The target is a DUF2188 domain-containing protein from Saccharopolyspora.

Target sequence: MAERHVVRDHAEGTWKVVDASTGKTESRTRTQAGAIAEAADKARRTGGGDVVIHGFDGEVNEKRTVAPAT

Starting nanobody, numbered sequentially along its chain: QVQLQESGGGLVQPGGSLRLSCAASGFTFSSYWMSWVRQAPGEGREWVSSISRGGGYTYYADSVKGRFTIARDNVKNTLYLLMDSLKSDDTAVYYCARWNLGSSSDGFDYWGQGTQVTVSS

Modelled complex:
């Protein structure tokens, strides 16, 4: 199953899309909203999956289930 | 020095249970997400489960959902994997790994040496 995290990188001042299965960053954006959009788009294109959204403090705020593209 | 030491593996029959432990030292354990990753003979590493810093959020690979439970004790600096309803496909070396989620570095940056779990009749 594909699971991605949207996480703040405080040191760089960016937001990251991180693949849960490898622990590695897939992309970076300037805003949380941009990272959420990228994570959801990647999930749609790869058969759907969950996006775990972290707040500025690093705590999980929300988990979204993204349906695959039709 | 960051150290992770797994224990609790062994030989078990299908349908059996085991509890794995991972003792952490040399870092602030409660500041990190932690993961279990396994590797069967001749295969690549397969992510199993992850847990948030405080333990409030847990995530599982589809192959183990409903059978495995990840937990942590931030007072004892210990990560756990409770494995129930074990199948032969669960045979692997199980590693605990520190996930540097939210840092500038990527990936699982420190790993234990692993503990062998063998499920056979």
């Amino acid at each position: 199953m594909a699971e991605r995290h949207v996480v703040r990188d405080h040191a760089e001042g960016t937001w990251k899309v991180v693949d849960a299965s490898t622990g590695k960053t897939e992309s970076r954006t300037r805003t949380q909203a941009g990272a959420i959009a990228e994570a959801a788009d990647k999930a749609r294109r790869t058969g759907g999956g969950d996006v775990v959204i972290h707040g500025f403090d690093g705590e999980v705020n929300e988990k979204r289930t993204v349906a695959p593209a039709t | 020095q960051v150290q992770l030491q797994e224990s609790g593996g062994g030989l078990v029959q299908p349908g059996g249970s085991l509890r794995l432990s991972c003792a952490a030292s040399g870092f602030t354990f409660s500041s990190y997400w932690m993961s279990w990753v396994r590797q069967a003979p001749g295969e690549g590493r397969e992510w199993v489960s992850s847990i948030s810093r405080g333990g409030g959020y847990t995530y599982y690979a589809d192959s183990v959902k409903g059978r495995f439970t990840i937990a942590r004790d931030n007072v004892k600096n210990t990560l756990y994997l409770l494995m129930d309803s074990l199948k032969s496909d669960d045979t692997a070396v199980y590693y605990c790994a520190r996930w540097n989620l939210g840092s500038s570095s990527d990936g699982f940056d420190y790993w234990g040496q692993g503990t062998q779990v063998t499920v056979s009749s």

Every structure and binding outcome here is a prediction from a modeled interface, not a measurement.

## Variant 1

Does pairing Y59K with L101W in the binder improve binding, or is it a liability? It's a predicted liability, so the starting design remains the template, the best design so far. Y59 rests against target E3, H5, V52 and K63, and L101 against target V7 and V18. The variant cannot be placed reliably. Losing an aromatic ring or crowding the two valines could be responsible.

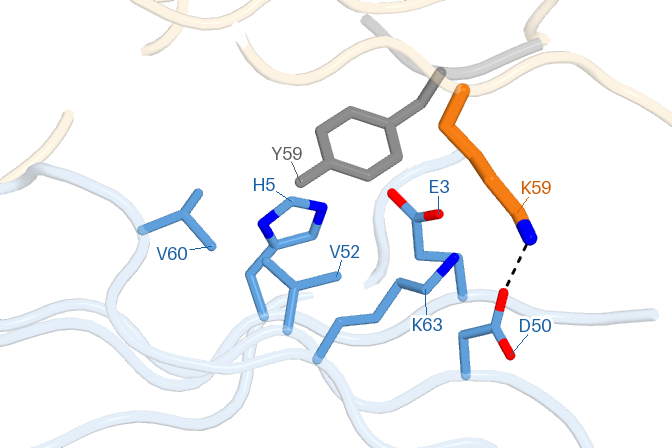
Y59K near target E3, H5, V52 and K63, with the old side chain gray, the new one orange and target residues blue. In every panel, a dashed line is a polar contact in that particular model; some don't hold up in repeat predictions, and the text doesn't count them.

## Variant 2

How would G102R and G107H change the binder's engagement with the target? They greatly weaken predicted engagement, leaving the binding geometry uncertain. G102 only grazes target V7 through H10 and K16, while G107 forms a backbone-to-backbone hydrogen bond with target G23. So close an approach may leave little room for histidine, though the arginine could also contribute.

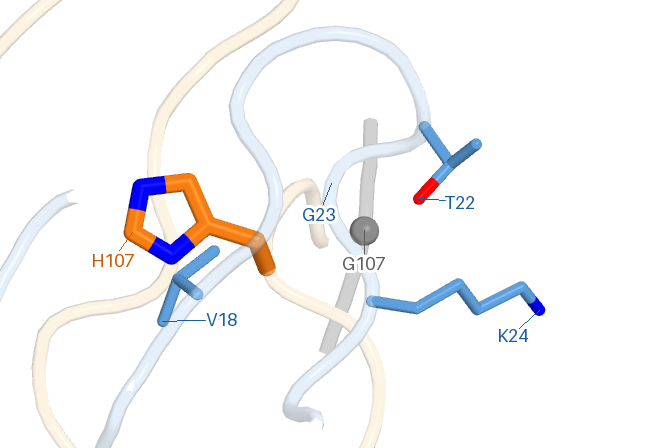
G107H beside target T22, G23 and K24.

## Variant 3

So if I introduce L101Y and G107S, does binding go down? Yes, predicted binding drops sharply. No dependable complex emerges, but tyrosine brings bulk and a hydroxyl to the nonpolar patch at target V7 and V18. Even serine may restrict the backbone that bonds to target G23.

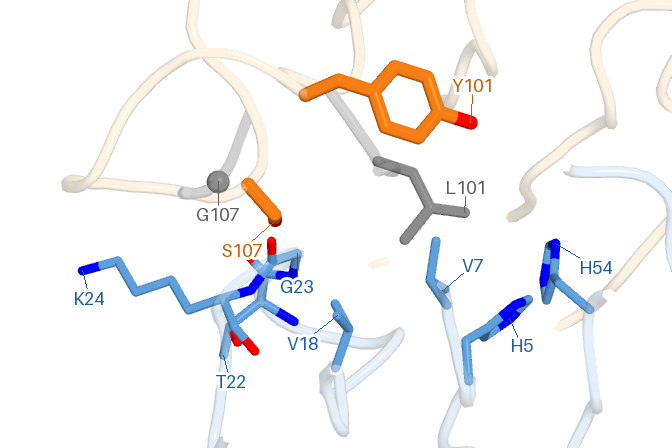
L101Y and G107S, laid onto the template's pose, near target V7, V18 and G23.

## Variant 4

Do W99Q and F108L help binding or hurt it? They are predicted to hurt it badly, and the new contacts cannot be assigned. W99 spans target H5, V18, A20 and G23, while F108 covers target T22 and G23. Glycine leaves an exposed stretch of backbone that suits flat rings, and the smaller replacements probably cover it less well.

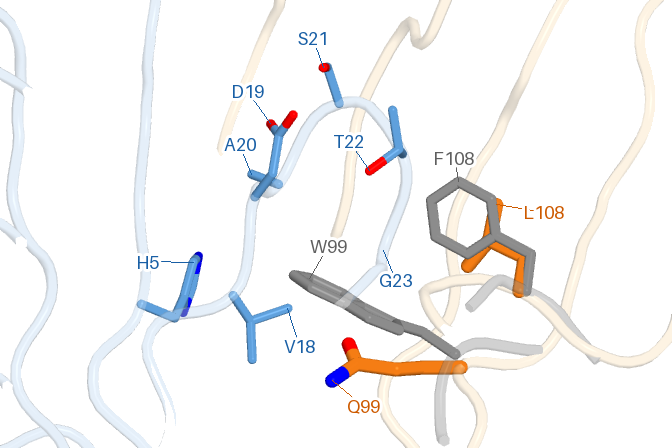
W99Q and F108L, overlaid on the template's pose, near target H5, V18, T22 and G23.

## Variant 5

What do S103G and F108M do to engagement? They weaken it in the model, which settles on no clear pose. S103 bonds to target K16 through its backbone, as glycine also could. The likelier cost is exchanging the ring over target T22 and G23 for flexible methionine.

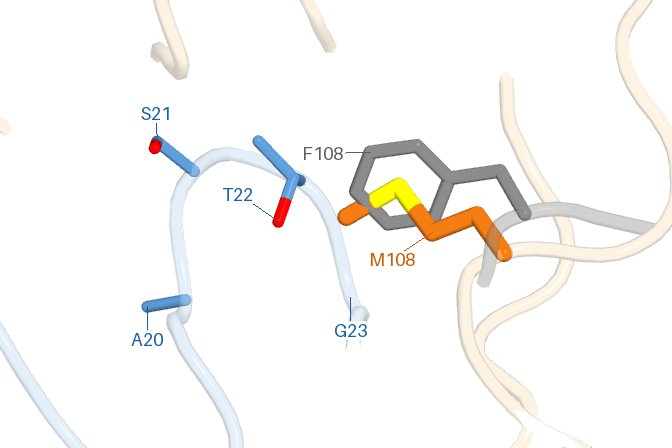
F108M beside target A20 through G23.

## Variant 6

If I introduce S103G and S105D, does binding fall? No, predicted binding holds about steady, and the template stays. G103 keeps the backbone hydrogen bond to target K16, suggesting that the serine side chain is dispensable. S105 only brushes that lysine, and D105 makes no lasting target contact.

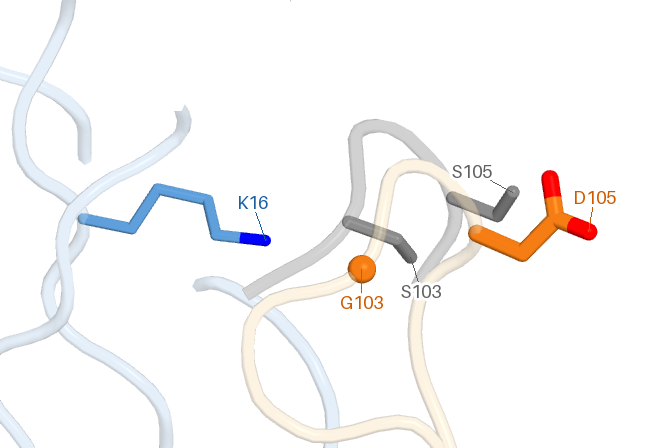
S103G and S105D near target K16.

## Variant 7

Is Y57H with G102F an improvement or a liability? It's a large predicted improvement, and both mutations enter the template. Where glycine merely skims the surface, F102 packs against target V7 and G58, and neighboring L101 gains a backbone hydrogen bond to target K16. H57 still lies against target V60 but lacks tyrosine's hydrogen bond to its backbone. The added nonpolar packing plausibly drives the gain, although neither mutation is tested alone.

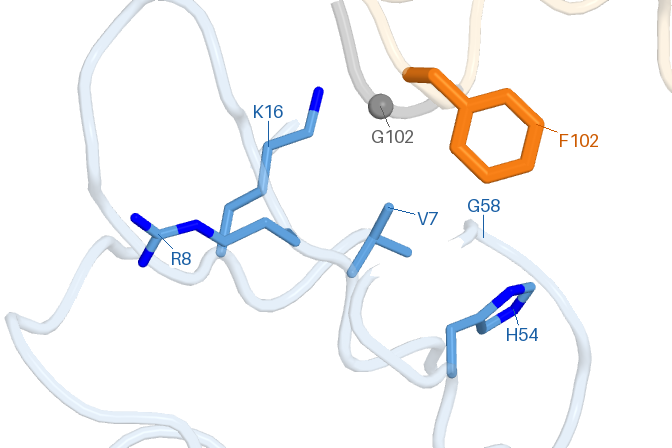
G102F among target V7, K16, H54 and G58.

## Variant 8

How would R53Q and D106Q alter engagement? They weaken it severely in the prediction, with no trustworthy pose. In the template, R53 forms a salt bridge with target E59. D106 forms another with target K16, contacts target K24 and hydrogen-bonds to target T25. Neutral glutamine can sustain neither charge pair, which may explain the loss.

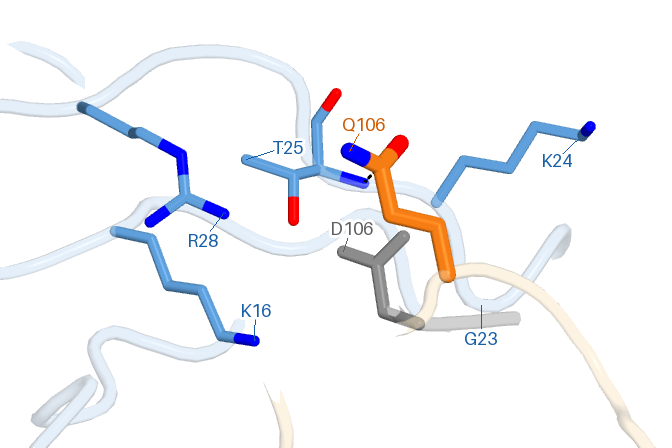
D106Q near target K16, K24 and T25.

## Variant 9

So if I make L101I and F108Y, does binding go down? Yes, it drops steeply in the model. I101 trades target V18 for H5 while keeping its contacts with target V7 and K16. Y108 retains the ring packing and adds a hydrogen bond to the backbone of target A20. These contacts do not explain the drop.

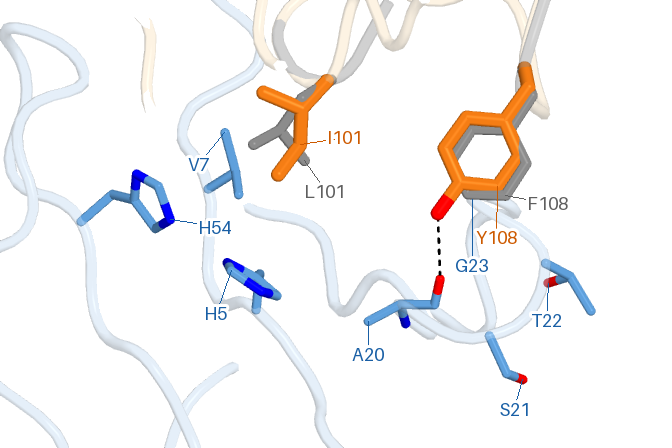
L101I and F108Y near target H5, V7, A20 and G23.

## Variant 10

Do S31T, H57Y and F108Y improve binding, or are they a liability? They're a major predicted liability. Position 31 has no steady contact either way, Y57 still meets target V60, and Y108 again bonds to target A20. Elsewhere, R53 loses its salt bridge with target E59 and D62 leaves target M1, losses that may contribute.

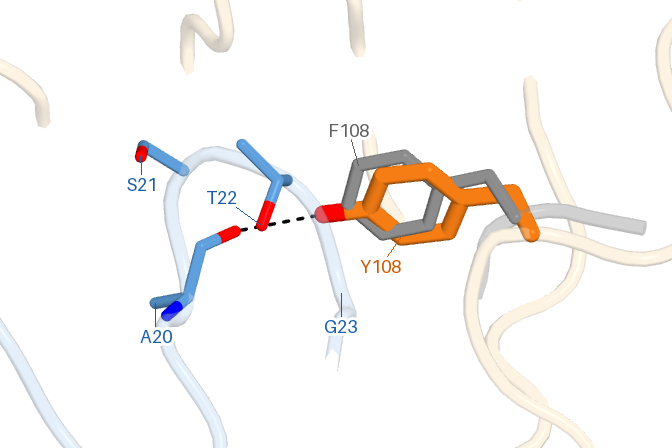
F108Y beside target A20, T22 and G23.

## Variant 11

How does engagement respond to Y32A, L101I and F108Y? It is predicted to weaken greatly. I101 and Y108 behave as in variant 9, while Y59 gains target H5 and D62 loses target M1. Neither Y32 nor A32 holds on to the target, and these small shifts offer no clear cause.

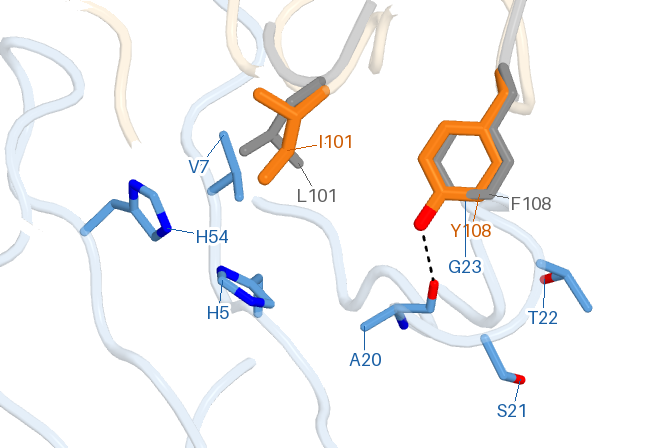
L101I and F108Y with target H5, V7, A20 and T22.

## Variant 12

If I introduce just Y32A and F108Y, does binding decline? Yes, computed binding falls a long way, so variant 11's other mutations are costly even without L101I. The only contact change is the added bond from Y108 to target A20. Y32 might support the binder's own loops, but the interface does not reveal the reason.

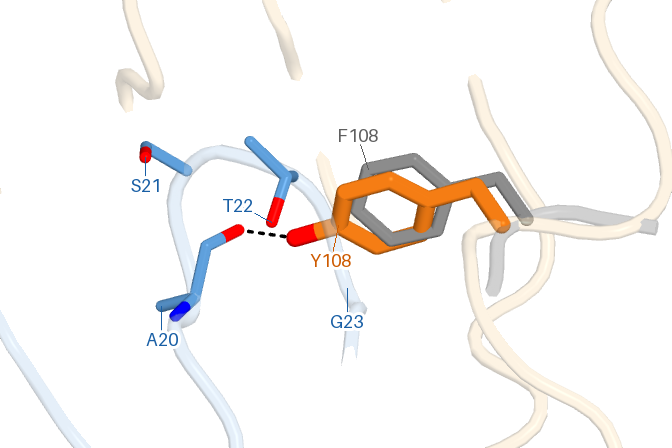
F108Y near target A20 through G23.

## Variant 13

Are L101W and S104K a benefit or a liability? They're a serious predicted liability, and the binder's placement becomes uncertain. Tryptophan may be too large for leucine's site on target V7 and V18. S104 hydrogen-bonds to target D9 and, through backbone, to target R28. Lysine could complement the aspartate, but may overshoot it or be repelled by the arginine.

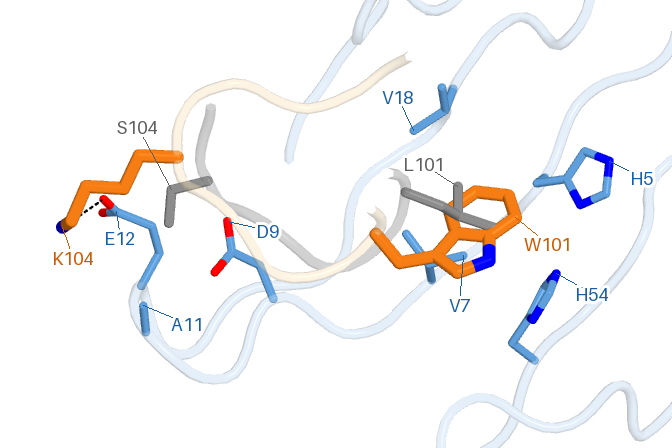
L101W and S104K near target V7, D9, E12 and V18.

## Variant 14

How would Y59V, L101I and G107N change engagement? They weaken modeled engagement. V59 keeps target E3 but no longer reaches target V52, I101 shifts toward target H5, and N107 loses the backbone bond to target G23. H57 also moves from target V60 to E3 and V52, D62 leaves target M1, and D106 loses its bond to the backbone of target T25. Together, these changes suggest a less favorable seating.

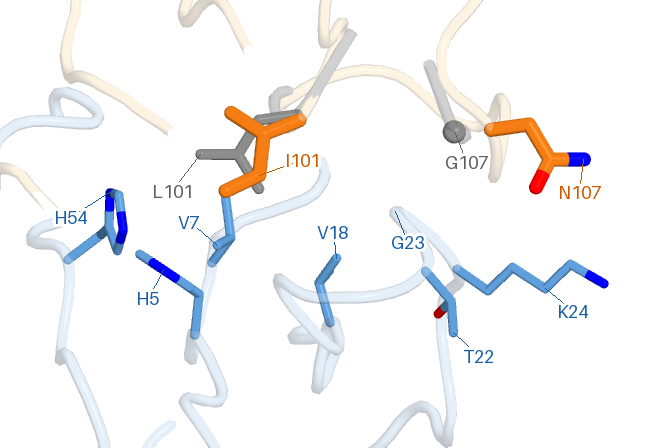
L101I and G107N near target H5, V7, G23 and K24.

## Variant 15

So if I introduce L101I, S105D and F108Y, does binding go down? No, predicted binding rises greatly, and all three join the template. I101 contacts target H5 and V7, and Y108 bonds to the backbone of target A20, just as in variant 9.

S105D is the only difference from that much weaker variant, so it accounts for the reversal in this background. Yet D105 has no steady target contact, and the same mutation is neutral alongside S103G in variant 6. An effect on loop shape or long-range electrostatics is possible, but the contacts leave the gain unexplained.

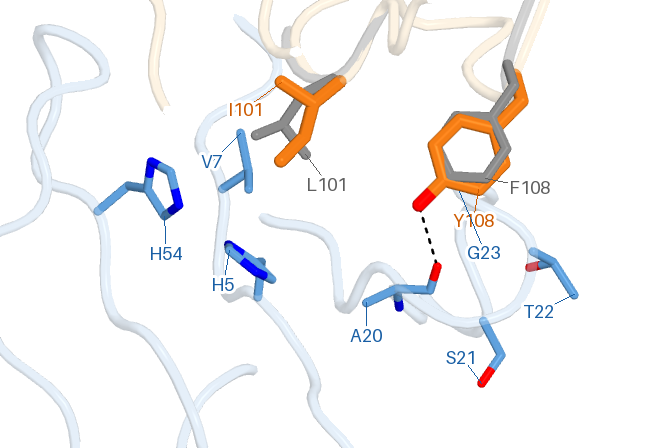
L101I and F108Y beside target H5, V7, A20 and G23.

## Variant 16

Do D106F, G107T and Y108S improve binding or impair it? They are predicted to impair it heavily, and no convincing pose results. Phenylalanine cannot reproduce aspartate's polar bonds to target K16 and T25, threonine may crowd target G23, and serine removes the ring over target T22 and G23. Any of these could matter.

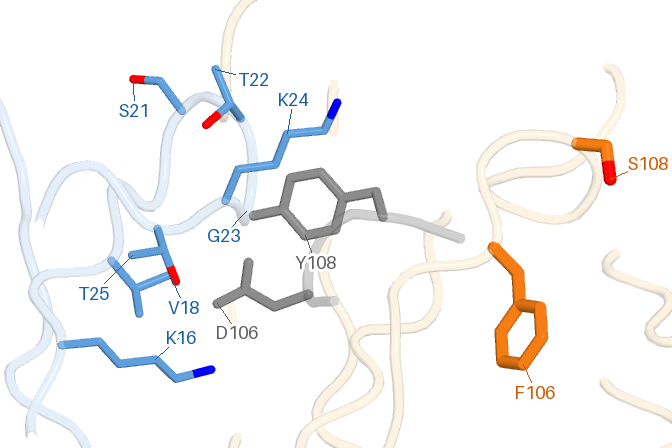
D106F and Y108S, laid onto the template's pose, near target K16, T22, G23 and T25.

## Variant 17

What happens to engagement with S103D, D106E and G107N? It is expected to weaken greatly, and the complex cannot be modeled with confidence. Glutamate preserves the charge of D106, but its extra length may disturb the bonds to target K16 and T25. N107 may again disrupt the bond to target G23, while the effect of S103D cannot be separated out.

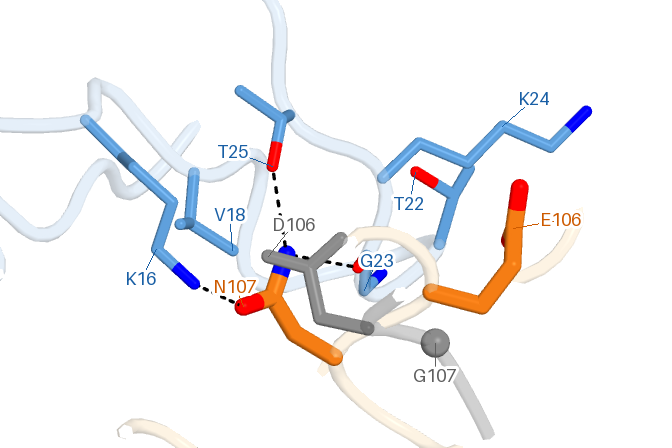
G107N and D106E near target K16, G23 and T25.

## Variant 18

If I make S31T, I101L and G107E, does binding drop? Yes, sharply, according to the model. T31 makes no steady contact, and L101 returns from target H5 to V18. E107 keeps the backbone bond to target G23 and adds contact with target K24, so glycine is not required for that bond. F102 gains target H54, while R53 loses its salt bridge to target E59. That loss or loop strain might outweigh the additions.

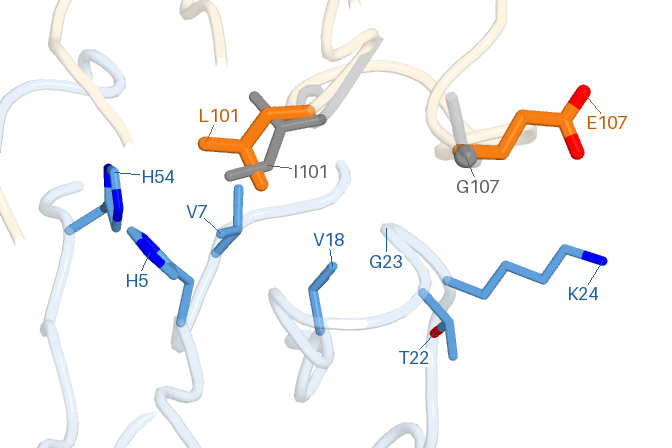
I101L and G107E near target V7, V18, G23 and K24.

## Variant 19

Does H57S with F102G improve binding, or is it a liability? It's a large predicted liability. S57 scarcely reaches target V60, G102 gives up the packing against target V7 and G58, and R53 loses its salt bridge to target E59. This fits variant 7 in suggesting that this surface rewards coverage by rings.

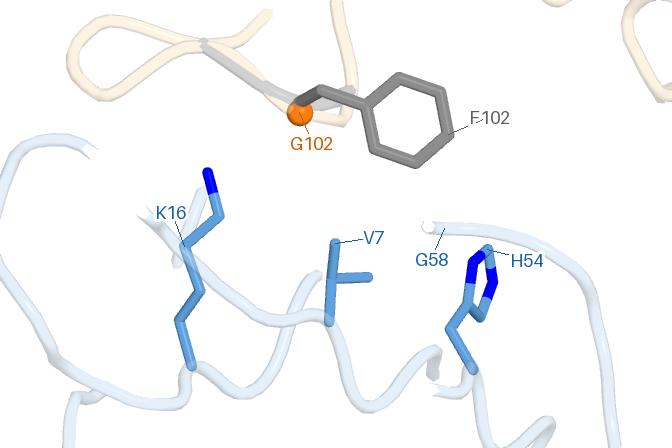
F102G near target V7, H54 and G58.

## What the target wants

The best design is variant 15, carrying Y57H, L101I, G102F, S105D and F108Y. It has a confidently modeled interface and is predicted to bind far better than the starting nanobody.

Final sequence: QVQLQESGGGLVQPGGSLRLSCAASGFTFSSYWMSWVRQAPGEGREWVSSISRGGGHTYYADSVKGRFTIARDNVKNTLYLLMDSLKSDDTAVYYCARWNIFSSDDGYDYWGQGTQVTVSS

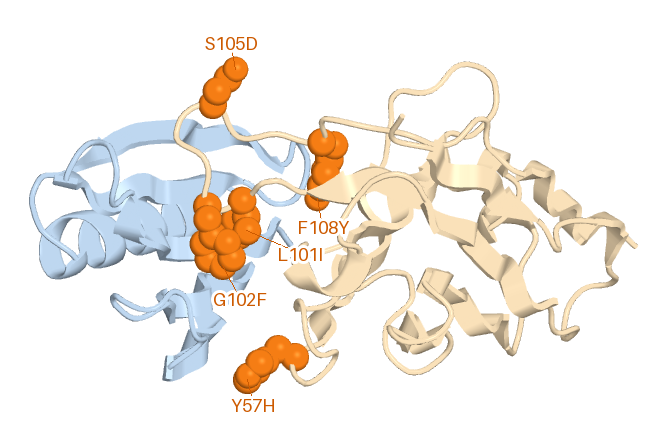
The final complex, with the target pale blue, the binder pale orange and side chains that differ from the start as orange spheres.

The predictions favor aromatic cover across the target's strands: W33 on target H5, H54 and V60, W47 on target E3, A20 and S21, Y59 on target E3 and V52, and W99 on target H5 and V18. They also favor rings at binder position 57, against target V60, and at 102, against target V7 and G58. Position 101 suits a medium aliphatic side chain and 108 a ring, with I101 and Y108 coming out ahead only alongside D105.

Around this packing, the favored design pairs R53 with target E59, S104 with target D9, and D106 with target K16 and T25, and keeps G107 against target G23.

The predictions disfavor bulky aromatics at binder position 101, any tested replacement of D106 or G107, and removal of the interface's rings or salt bridges. Because the mutations come in groups, most of these preferences are inferences, and each is best judged in combination with its neighbors.